# Antibody variants against the SCP2 domain of hydroxysteroid dehydrogenase-like protein 2

The target is the SCP2 domain of *Xenopus laevis* hydroxysteroid dehydrogenase-like protein 2.

Target sequence: ASPLQETFKAIERSVNEEAVKSTQGIYQFVLSGEESGNWFLDLKNDKGGVGKGEPSTKADVVMSMDSGDFIKMFAGKMKPTMAFMSGKLKIKGDMGLALKLEKILGQMN

Starting antibody Fv, with VH and VL each numbered sequentially: VH: EVQLVQSGAEVKKPGSSVKVSCKASGGSSRNYFISWVRQAPGQGLEWMGAIPLGIDWLNYAQKFQGRVTITADESTSTAYMELSSLRSEDTAVYYCARMDLKGTKKWYWGQGTLVTVSS VL: NFMLTQPHSVSESPGKTVTISCTRSSGSISKDLVQWYQQRPGSAPTTVIYEANKRPSGVPDRFSGSIDSSSNSASLTISGLKTEDEADYYCQSDDTDVDELVFGGGTKLTVL

The predicted pose of the binder on its target:
Amino acid sequence: ASPLQETFKAIERSVNEEAVKSTQGIYQFVLSGEESGNWFLDLKNDKGGVGKGEPSTKADVVMSMDSGDFIKMFAGKMKPTMAFMSGKLKIKGDMGLALKLEKILGQMN
Amino acid sequence: EVQLVQSGAEVKKPGSSVKVSCKASGGSSRNYFISWVRQAPGQGLEWMGAIPLGIDWLNYAQKFQGRVTITADESTSTAYMELSSLRSEDTAVYYCARMDLKGTKKWYWGQGTLVTVSS
Amino acid sequence: NFMLTQPHSVSESPGKTVTISCTRSSGSISKDLVQWYQQRPGSAPTTVIYEANKRPSGVPDRFSGSIDSSSNSASLTISGLKTEDEADYYCQSDDTDVDELVFGGGTKLTVL
Repeated sequence: ASPLQETFKAIERSVNEEAVKSTQGIYQFVLSGEESGNWFLDLKNDKGGVGKGEPSTKADVVMSMDSGDFIKMFAGKMKPTMAFMSGKLKIKGDMGLALKLEKILGQMN
Repeated sequence: EVQLVQSGAEVKKPGSSVKVSCKASGGSSRNYFISWVRQAPGQGLEWMGAIPLGIDWLNYAQKFQGRVTITADESTSTAYMELSSLRSEDTAVYYCARMDLKGTKKWYWGQGTLVTVSS
Repeated sequence: NFMLTQPHSVSESPGKTVTISCTRSSGSISKDLVQWYQQRPGSAPTTVIYEANKRPSGVPDRFSGSIDSSSNSASLTISGLKTEDEADYYCQSDDTDVDELVFGGGTKLTVL
């Protein structure tokens, strides 16, 4: 599997009912570059989930960045705050949910 | 109309510390970054570190690790930079700069605070 | 760790075009976003280009930014040069290996 697919598999393993209850949000990822494409993380409905493409209901926050940078950020090799401050990570929508995702991803290590 | 007002100029002795404040006003976001940048006389810009308000994460430049402490008081919209063990080469204008999490991705700069370190 | 190298000074006549370079010492310039700041004497810096080639509102379109991967450099180009453009100009990028913002050494632009 590609590095991006492995990254989303790791994210999916962290999805559970507690994450859904504490987050209550749907994330759209718009990735560019070498592995361009759209992905979603549902931490709002049912037991949650990860998928390629668009979520079944409208995303609460859209996060856009280069796919290589996304992989580095998830692996802990790039701080999300640096990515945003430098302009590599763009966020539209619910900023509170964006901040919750950083905390959730930090717990995955 | 984001505005950043910094504390006034300071004269310090070597070995002491200085704490510069940066009060933000205007803007609609409660979530923003404050970055600290200094400029020695006749020199270029040098990044010292940043704090994003709303989360407990800090970035310090390696050069200042161990000497700089950046904090924020969200209730007063004020960020602080404290530099310890001052030396004469720390004489500089210290700027704070703000970038909101929403809106245009540019830094709004404070007026600068001159810190002079002399015996 | 990388450095950003700028010429110390450049000069050009009003109405002409000047280009200020910003060369990255290691790693690719094209993978990291580059910002450009203008600092007039006695003033705080202001952003004139962000994300390599974008202008904030209020910045004239005679300011433009570009990336040249073959020379591993970014460039700030100012066309239709005016005397008010006389200032120091800094490029800035990030170093994700050490989580730092990196500034170039600055370029003094003189308009003769």

All structures and binding changes described here are computed predictions, not laboratory measurements.

1. What does VH Ile55→Leu + VH Trp57→Phe do to the starting design? The candidate ranks worse, so the start remains the parent, meaning the best design so far. Both CDR-H2 replacements are hydrophobic, although phenylalanine lacks tryptophan's hydrogen-bond donor. Neither design can be placed reliably on the target, so contacts cannot explain the decline.

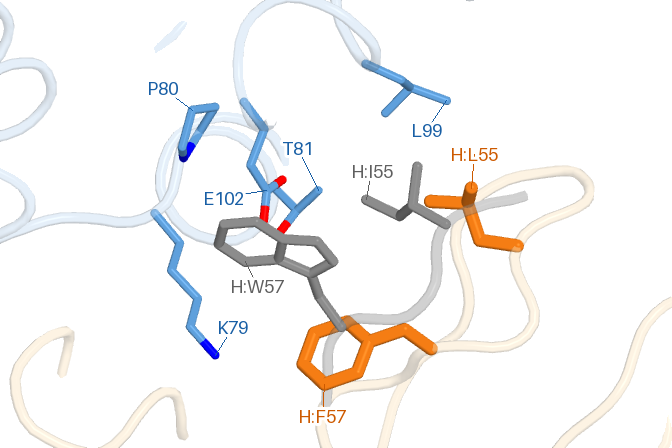
VH Ile55→Leu + VH Trp57→Phe, with old side chains in gray, new ones in orange, and target Lys79, Thr81, Leu99 and Glu102 in blue. Only one of the repeated predictions is pictured each time, with dashes for its possible hydrogen bonds; only those that persist from model to model count as bonds in the text.

2. How does VH Gly54→Phe + VH Leu58→Glu + VL Asp32→Asn compare with the parent? It ranks about level and is not kept. CDR-H2 gains a ring and a negative charge while CDR-L1 loses a charge, but where the antibody sits remains uncertain.

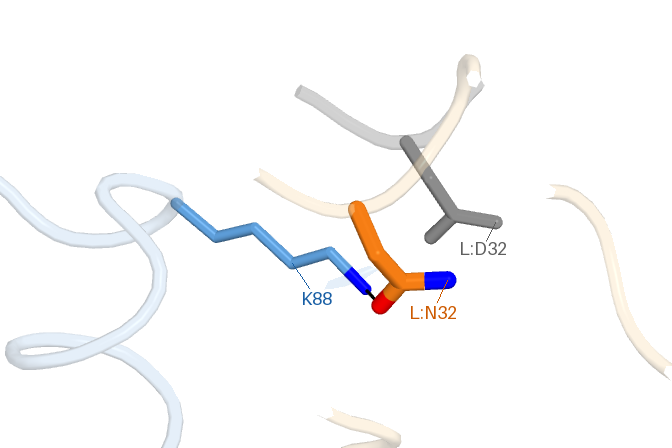
VL Asp32→Asn, shown with target Lys88.

3. What follows from VH Met99→Leu + VH Lys105→Pro + VL Leu33→Asp? Predicted affinity falls, and the parent stays. Proline restricts the backbone and could reshape CDR-H3, but with three replacements and no dependable model of either complex, the cause is unresolved.

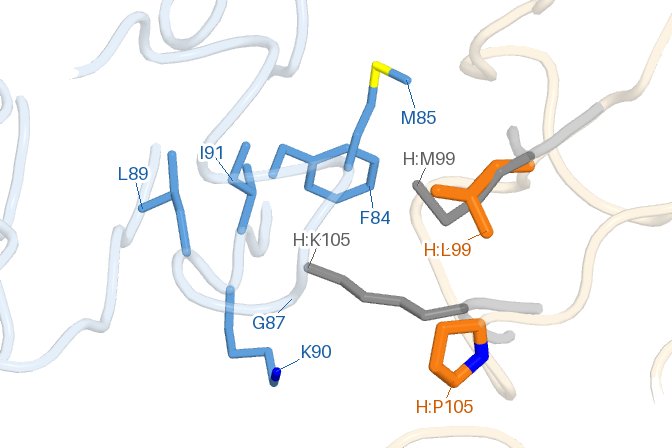
VH Met99→Leu + VH Lys105→Pro, with target residues including Phe84, Met85 and Lys90.

4. What is the effect of VL Asp94→Val alone? It is predicted to boost binding greatly, and this candidate becomes the parent. The antibody now settles into a defined position, with VL Val94 of CDR-L3 against Met82, Met85 and Ser86 on a target helix. Burying aspartate beside two methionines would strip water from a charge with little in return, which probably explains why a small nonpolar side chain does so much better.

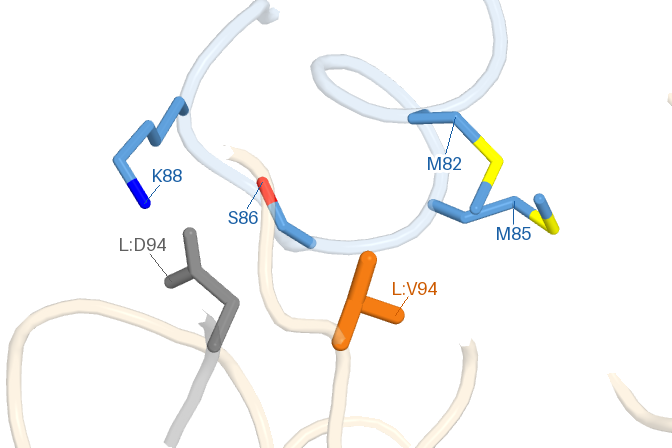
VL Asp94→Val, with target Met82, Met85, Ser86 and Lys88.

5. How does VH Trp57→Tyr + VH Leu101→Glu + VL Asp32→Gly fare? It scores far below the parent and is dropped. VH Leu101 rests on target Phe84, Met95 and Leu99, whereas glutamate only grazes Met95. Glycine gives up the salt bridge from VL Asp32 to target Lys88, along with most of the contact with Ser86. VH Tyr57 stays against target Lys79 and Glu102 and adds a hydrogen bond to Lys79. A charge facing a hydrophobic patch and a lost ion pair are both plausible costs, though neither is isolated.

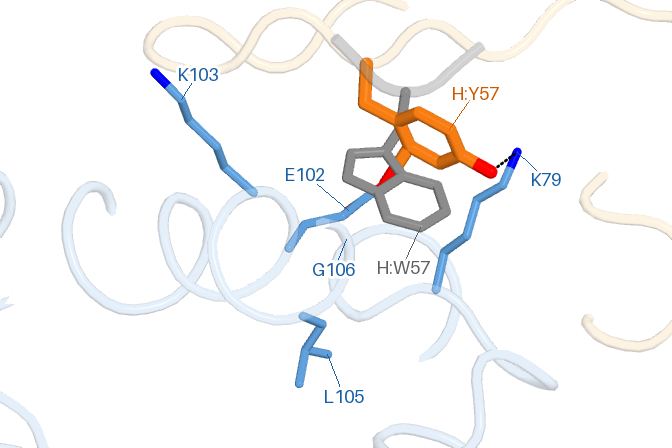
VH Trp57→Tyr, with target residues including Lys79 and Glu102.

6. Where does VH Ile55→Arg + VH Leu101→Trp + VL Glu100→Ile rank? It ranks below the parent, which is retained. VH Arg55 keeps contact with target Leu99, hydrogen-bonds to its backbone and forms a salt bridge with Glu102. VH Trp101 still meets target Phe84 and Leu99 but trades Met95 for Thr81 and Ile91. VL position 100 only skims target Met82 either way. These contacts do not clearly explain the decline, a reminder that added interactions need not improve a design.

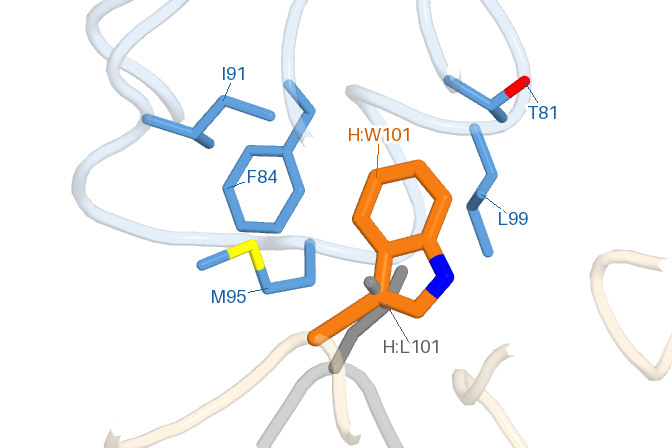
VH Leu101→Trp, with target Thr81, Phe84, Ile91, Met95 and Leu99.

7. Does VL Lys31→Ser alone alter predicted affinity? It leaves it essentially unchanged, and the parent stays. The lysine makes only glancing contact with target Ser86 and Lys88, while serine hydrogen-bonds to Lys88 through its own backbone. Elsewhere, VH Trp57 and VH Asn59 gain hydrogen bonds to target Thr81 as VH Pro52 loses contact with it. The rearrangement brings no clear net benefit.

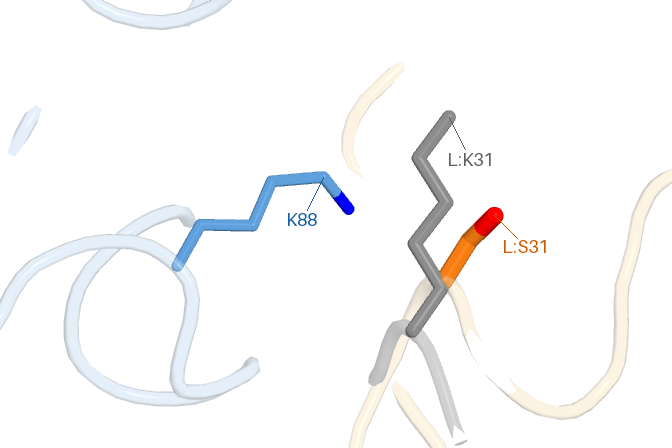
VL Lys31→Ser, shown with target Lys88.

8. What about VL Lys31→Ser + VL Leu33→Asp + VL Asp99→Asn? This candidate outperforms the parent in silico, and all three replacements are carried forward. VL Ser31 again makes its backbone hydrogen bond to target Lys88. VL Asp33 preserves leucine's backbone-to-backbone bond with target Ser86 but leaves Gly87. VL Asn99 remains against target Lys79 and Met82 and adds a hydrogen bond to the Lys79 backbone. Since the serine alone is neutral, the gain presumably needs one or both of its companions.

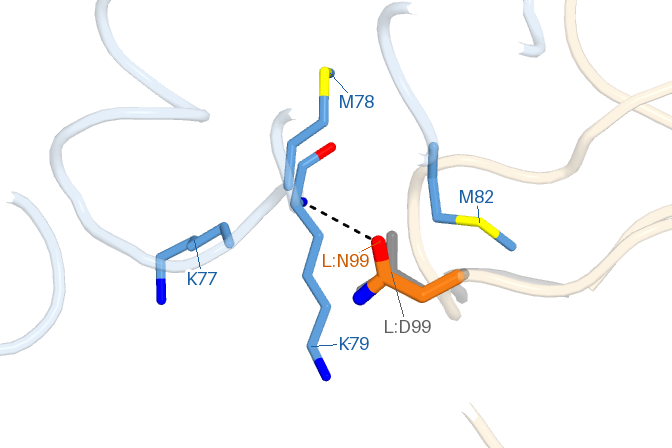
VL Asp99→Asn, with target Lys77, Met78, Lys79 and Met82.

9. What happens with VH Lys106→Gln + VH Trp107→Tyr + VL Asn99→Asp? The combination is predicted to diminish binding and is set aside. VH Trp107 lies against target Met85, which the smaller tyrosine hardly reaches, and VL Asp99 loses the hydrogen bond to the backbone of target Lys79. VH position 106 has no lasting contact in either form. Either loss could contribute, as could VH Leu101 slipping off target Leu99 and VH Lys105 off target Phe84.

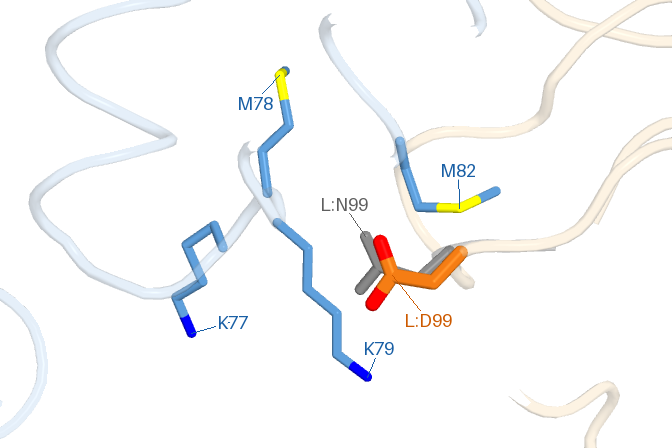
VL Asn99→Asp, with target Lys77, Met78, Lys79 and Met82.

10. How does the parent respond to VH Leu101→Trp + VL Ser31→Trp? Predicted affinity drops, so neither is kept. VH Trp101 covers the same target residues as leucine (Phe84, Met95 and Leu99), and VL Trp31 retains the backbone hydrogen bond to target Lys88. VL Leu101 shifts from target Met82 to Met85. The large rings find no new partners, but the contacts give no clear reason for the penalty.

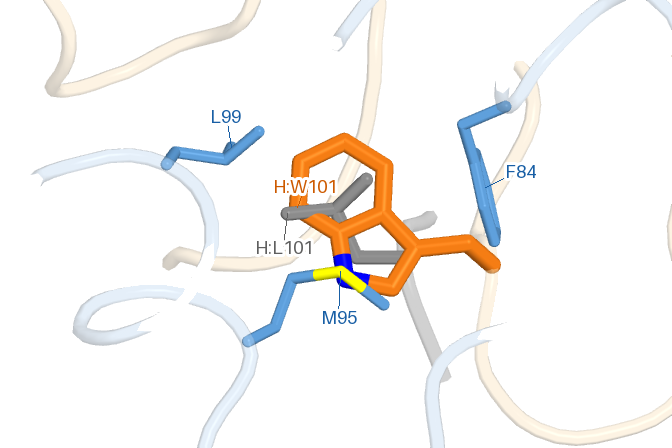
VH Leu101→Trp, with target Phe84, Met95 and Leu99.

11. What does VH Leu101→Trp + VL Ser31→Glu + VL Glu100→Met yield? It scores on a par with the parent, which stays. VH Trp101 keeps target Phe84 and Met95 but exchanges Leu99 for Gly93. VL Glu31 forms a salt bridge with target Lys88 in place of the backbone bond, and VL Met100 remains at the fringe of target Met82. The ion pair, or new contacts from VH Asn31 and VH Phe33 to target Met95, might offset a cost of tryptophan, but these effects cannot be separated.

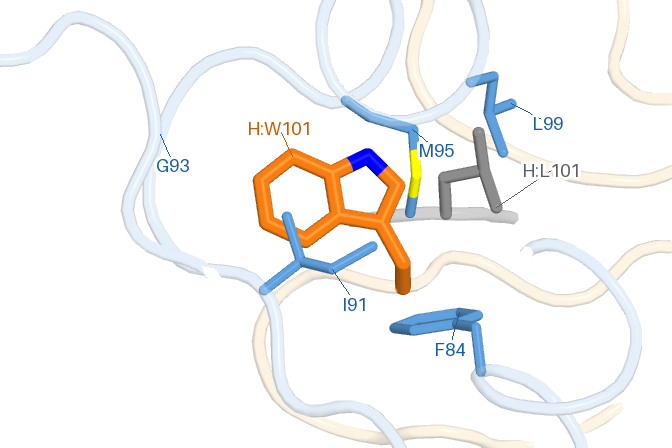
VH Leu101→Trp, with target Phe84, Ile91, Gly93, Met95 and Leu99.

12. How does VH Pro52→Leu + VL Asn99→Asp compare? Predicted affinity rises, making this the parent. VH Pro52 has no persistent target contact, while leucine just reaches target Leu99. VL Asp99 swaps the hydrogen bond to the target Lys79 backbone for a salt bridge with its side chain. VH Trp57 also settles onto target Met82 and Met85, and VH Lys102 onto target Met95. Removing proline may let CDR-H2 fit more closely, though neither replacement is tested alone. The same aspartate appears in candidate 9 without that salt bridge, so its role seems to depend on context.

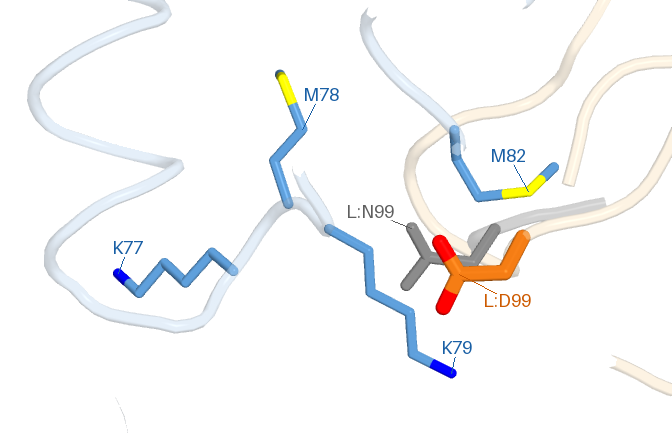
VL Asn99→Asp, shown with target Lys77, Met78, Lys79 and Met82.

13. What comes of VH Met99→Leu + VH Gly103→Pro + VH Trp107→Tyr? The candidate roughly ties with the parent and is not adopted. VH Met99 presses against target Met85, which leucine only brushes, and VH position 107 is marginal there with either ring. VH Pro103 reaches target Met95 where glycine has no stable contact, but VH Leu101 and VH Lys102 both lose that methionine. The gain and losses may cancel.

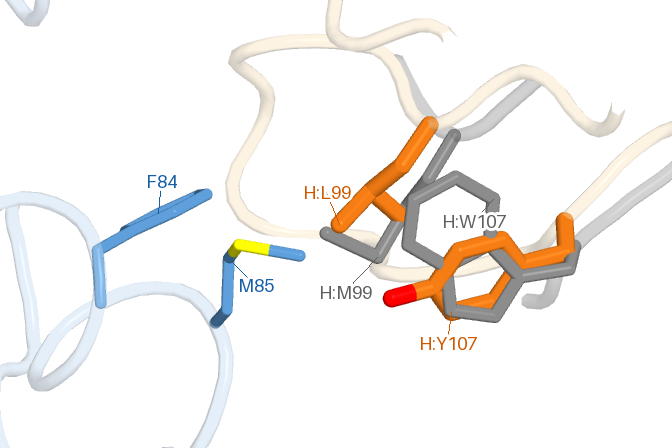
VH Met99→Leu + VH Trp107→Tyr, with target Phe84 and Met85.

14. What is the result of VH Trp57→Tyr + VH Lys105→Val? It underperforms in silico, and the parent stands. VH Tyr57 keeps contact with target Thr81 and Met85 and reaches Glu102, but loses Met82 and the hydrogen bond to Thr81. VH Lys105 lies along target Phe84 and hydrogen-bonds to its backbone, whereas the short valine scarcely meets Phe84 or Met85. VL Asp32 also loses its hydrogen bond to target Ser86. These losses probably contribute, although the share of each replacement is unknown.

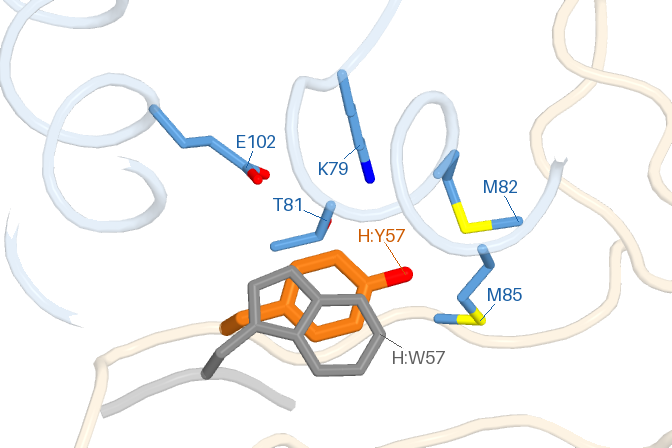
VH Trp57→Tyr, with target Lys79, Thr81, Met82, Met85 and Glu102.

Candidate 12 is the best overall, ranking far above the start with a confidently predicted interface. It carries VH Pro52→Leu + VL Lys31→Ser + VL Leu33→Asp + VL Asp94→Val, with VL position 99 back at its starting aspartate.

Final sequence: VH: EVQLVQSGAEVKKPGSSVKVSCKASGGSSRNYFISWVRQAPGQGLEWMGAILLGIDWLNYAQKFQGRVTITADESTSTAYMELSSLRSEDTAVYYCARMDLKGTKKWYWGQGTLVTVSS VL: NFMLTQPHSVSESPGKTVTISCTRSSGSISSDDVQWYQQRPGSAPTTVIYEANKRPSGVPDRFSGSIDSSSNSASLTISGLKTEDEADYYCQSVDTDVDELVFGGGTKLTVL

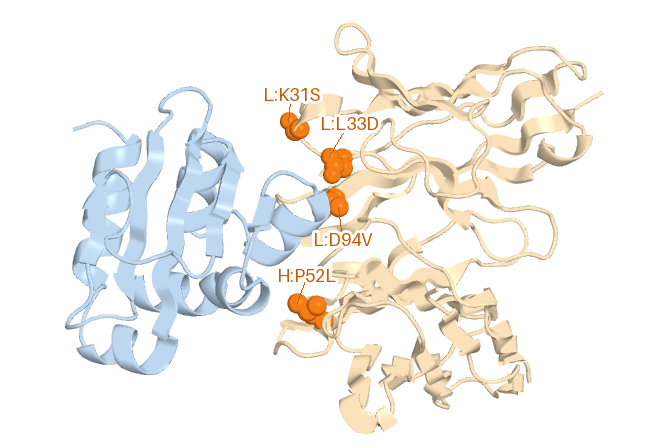
The final complex, with the target in pale blue, the antibody in pale orange and side chains that differ from the start as orange spheres.

The predictions favor nonpolar cover for the target helix running from Thr81 to Ser86. The clearest evidence is at VL position 94, where valine alone far outranks aspartate. VH Phe33, VH Trp57 and VH Met99 add aromatic or long hydrophobic side chains on the same helix, with the tryptophan also hydrogen-bonding to target Thr81. On the helix bearing target Met95, Gly96 and Leu99, the contacts come from aliphatic VH Ile55 and VH Leu101 and from VH Lys102.

Around this core, the modelled interface uses matched polar partners. Acidic VL Asp32 and VL Asp99 pair with target Lys88 and Lys79 respectively, although asparagine also serves at VL position 99. VL Thr96 hydrogen-bonds to target Lys88, the long VH Lys105 to the backbone of target Phe84, and the backbone of VL Asp33 to that of target Ser86.

The predictions argue most directly against aspartate at VL position 94. More tentatively, because these replacements come only in combinations, they disfavor glutamate or tryptophan at VH position 101, smaller rings at VH position 57, proline or valine at VH position 105, and glycine at VL position 32.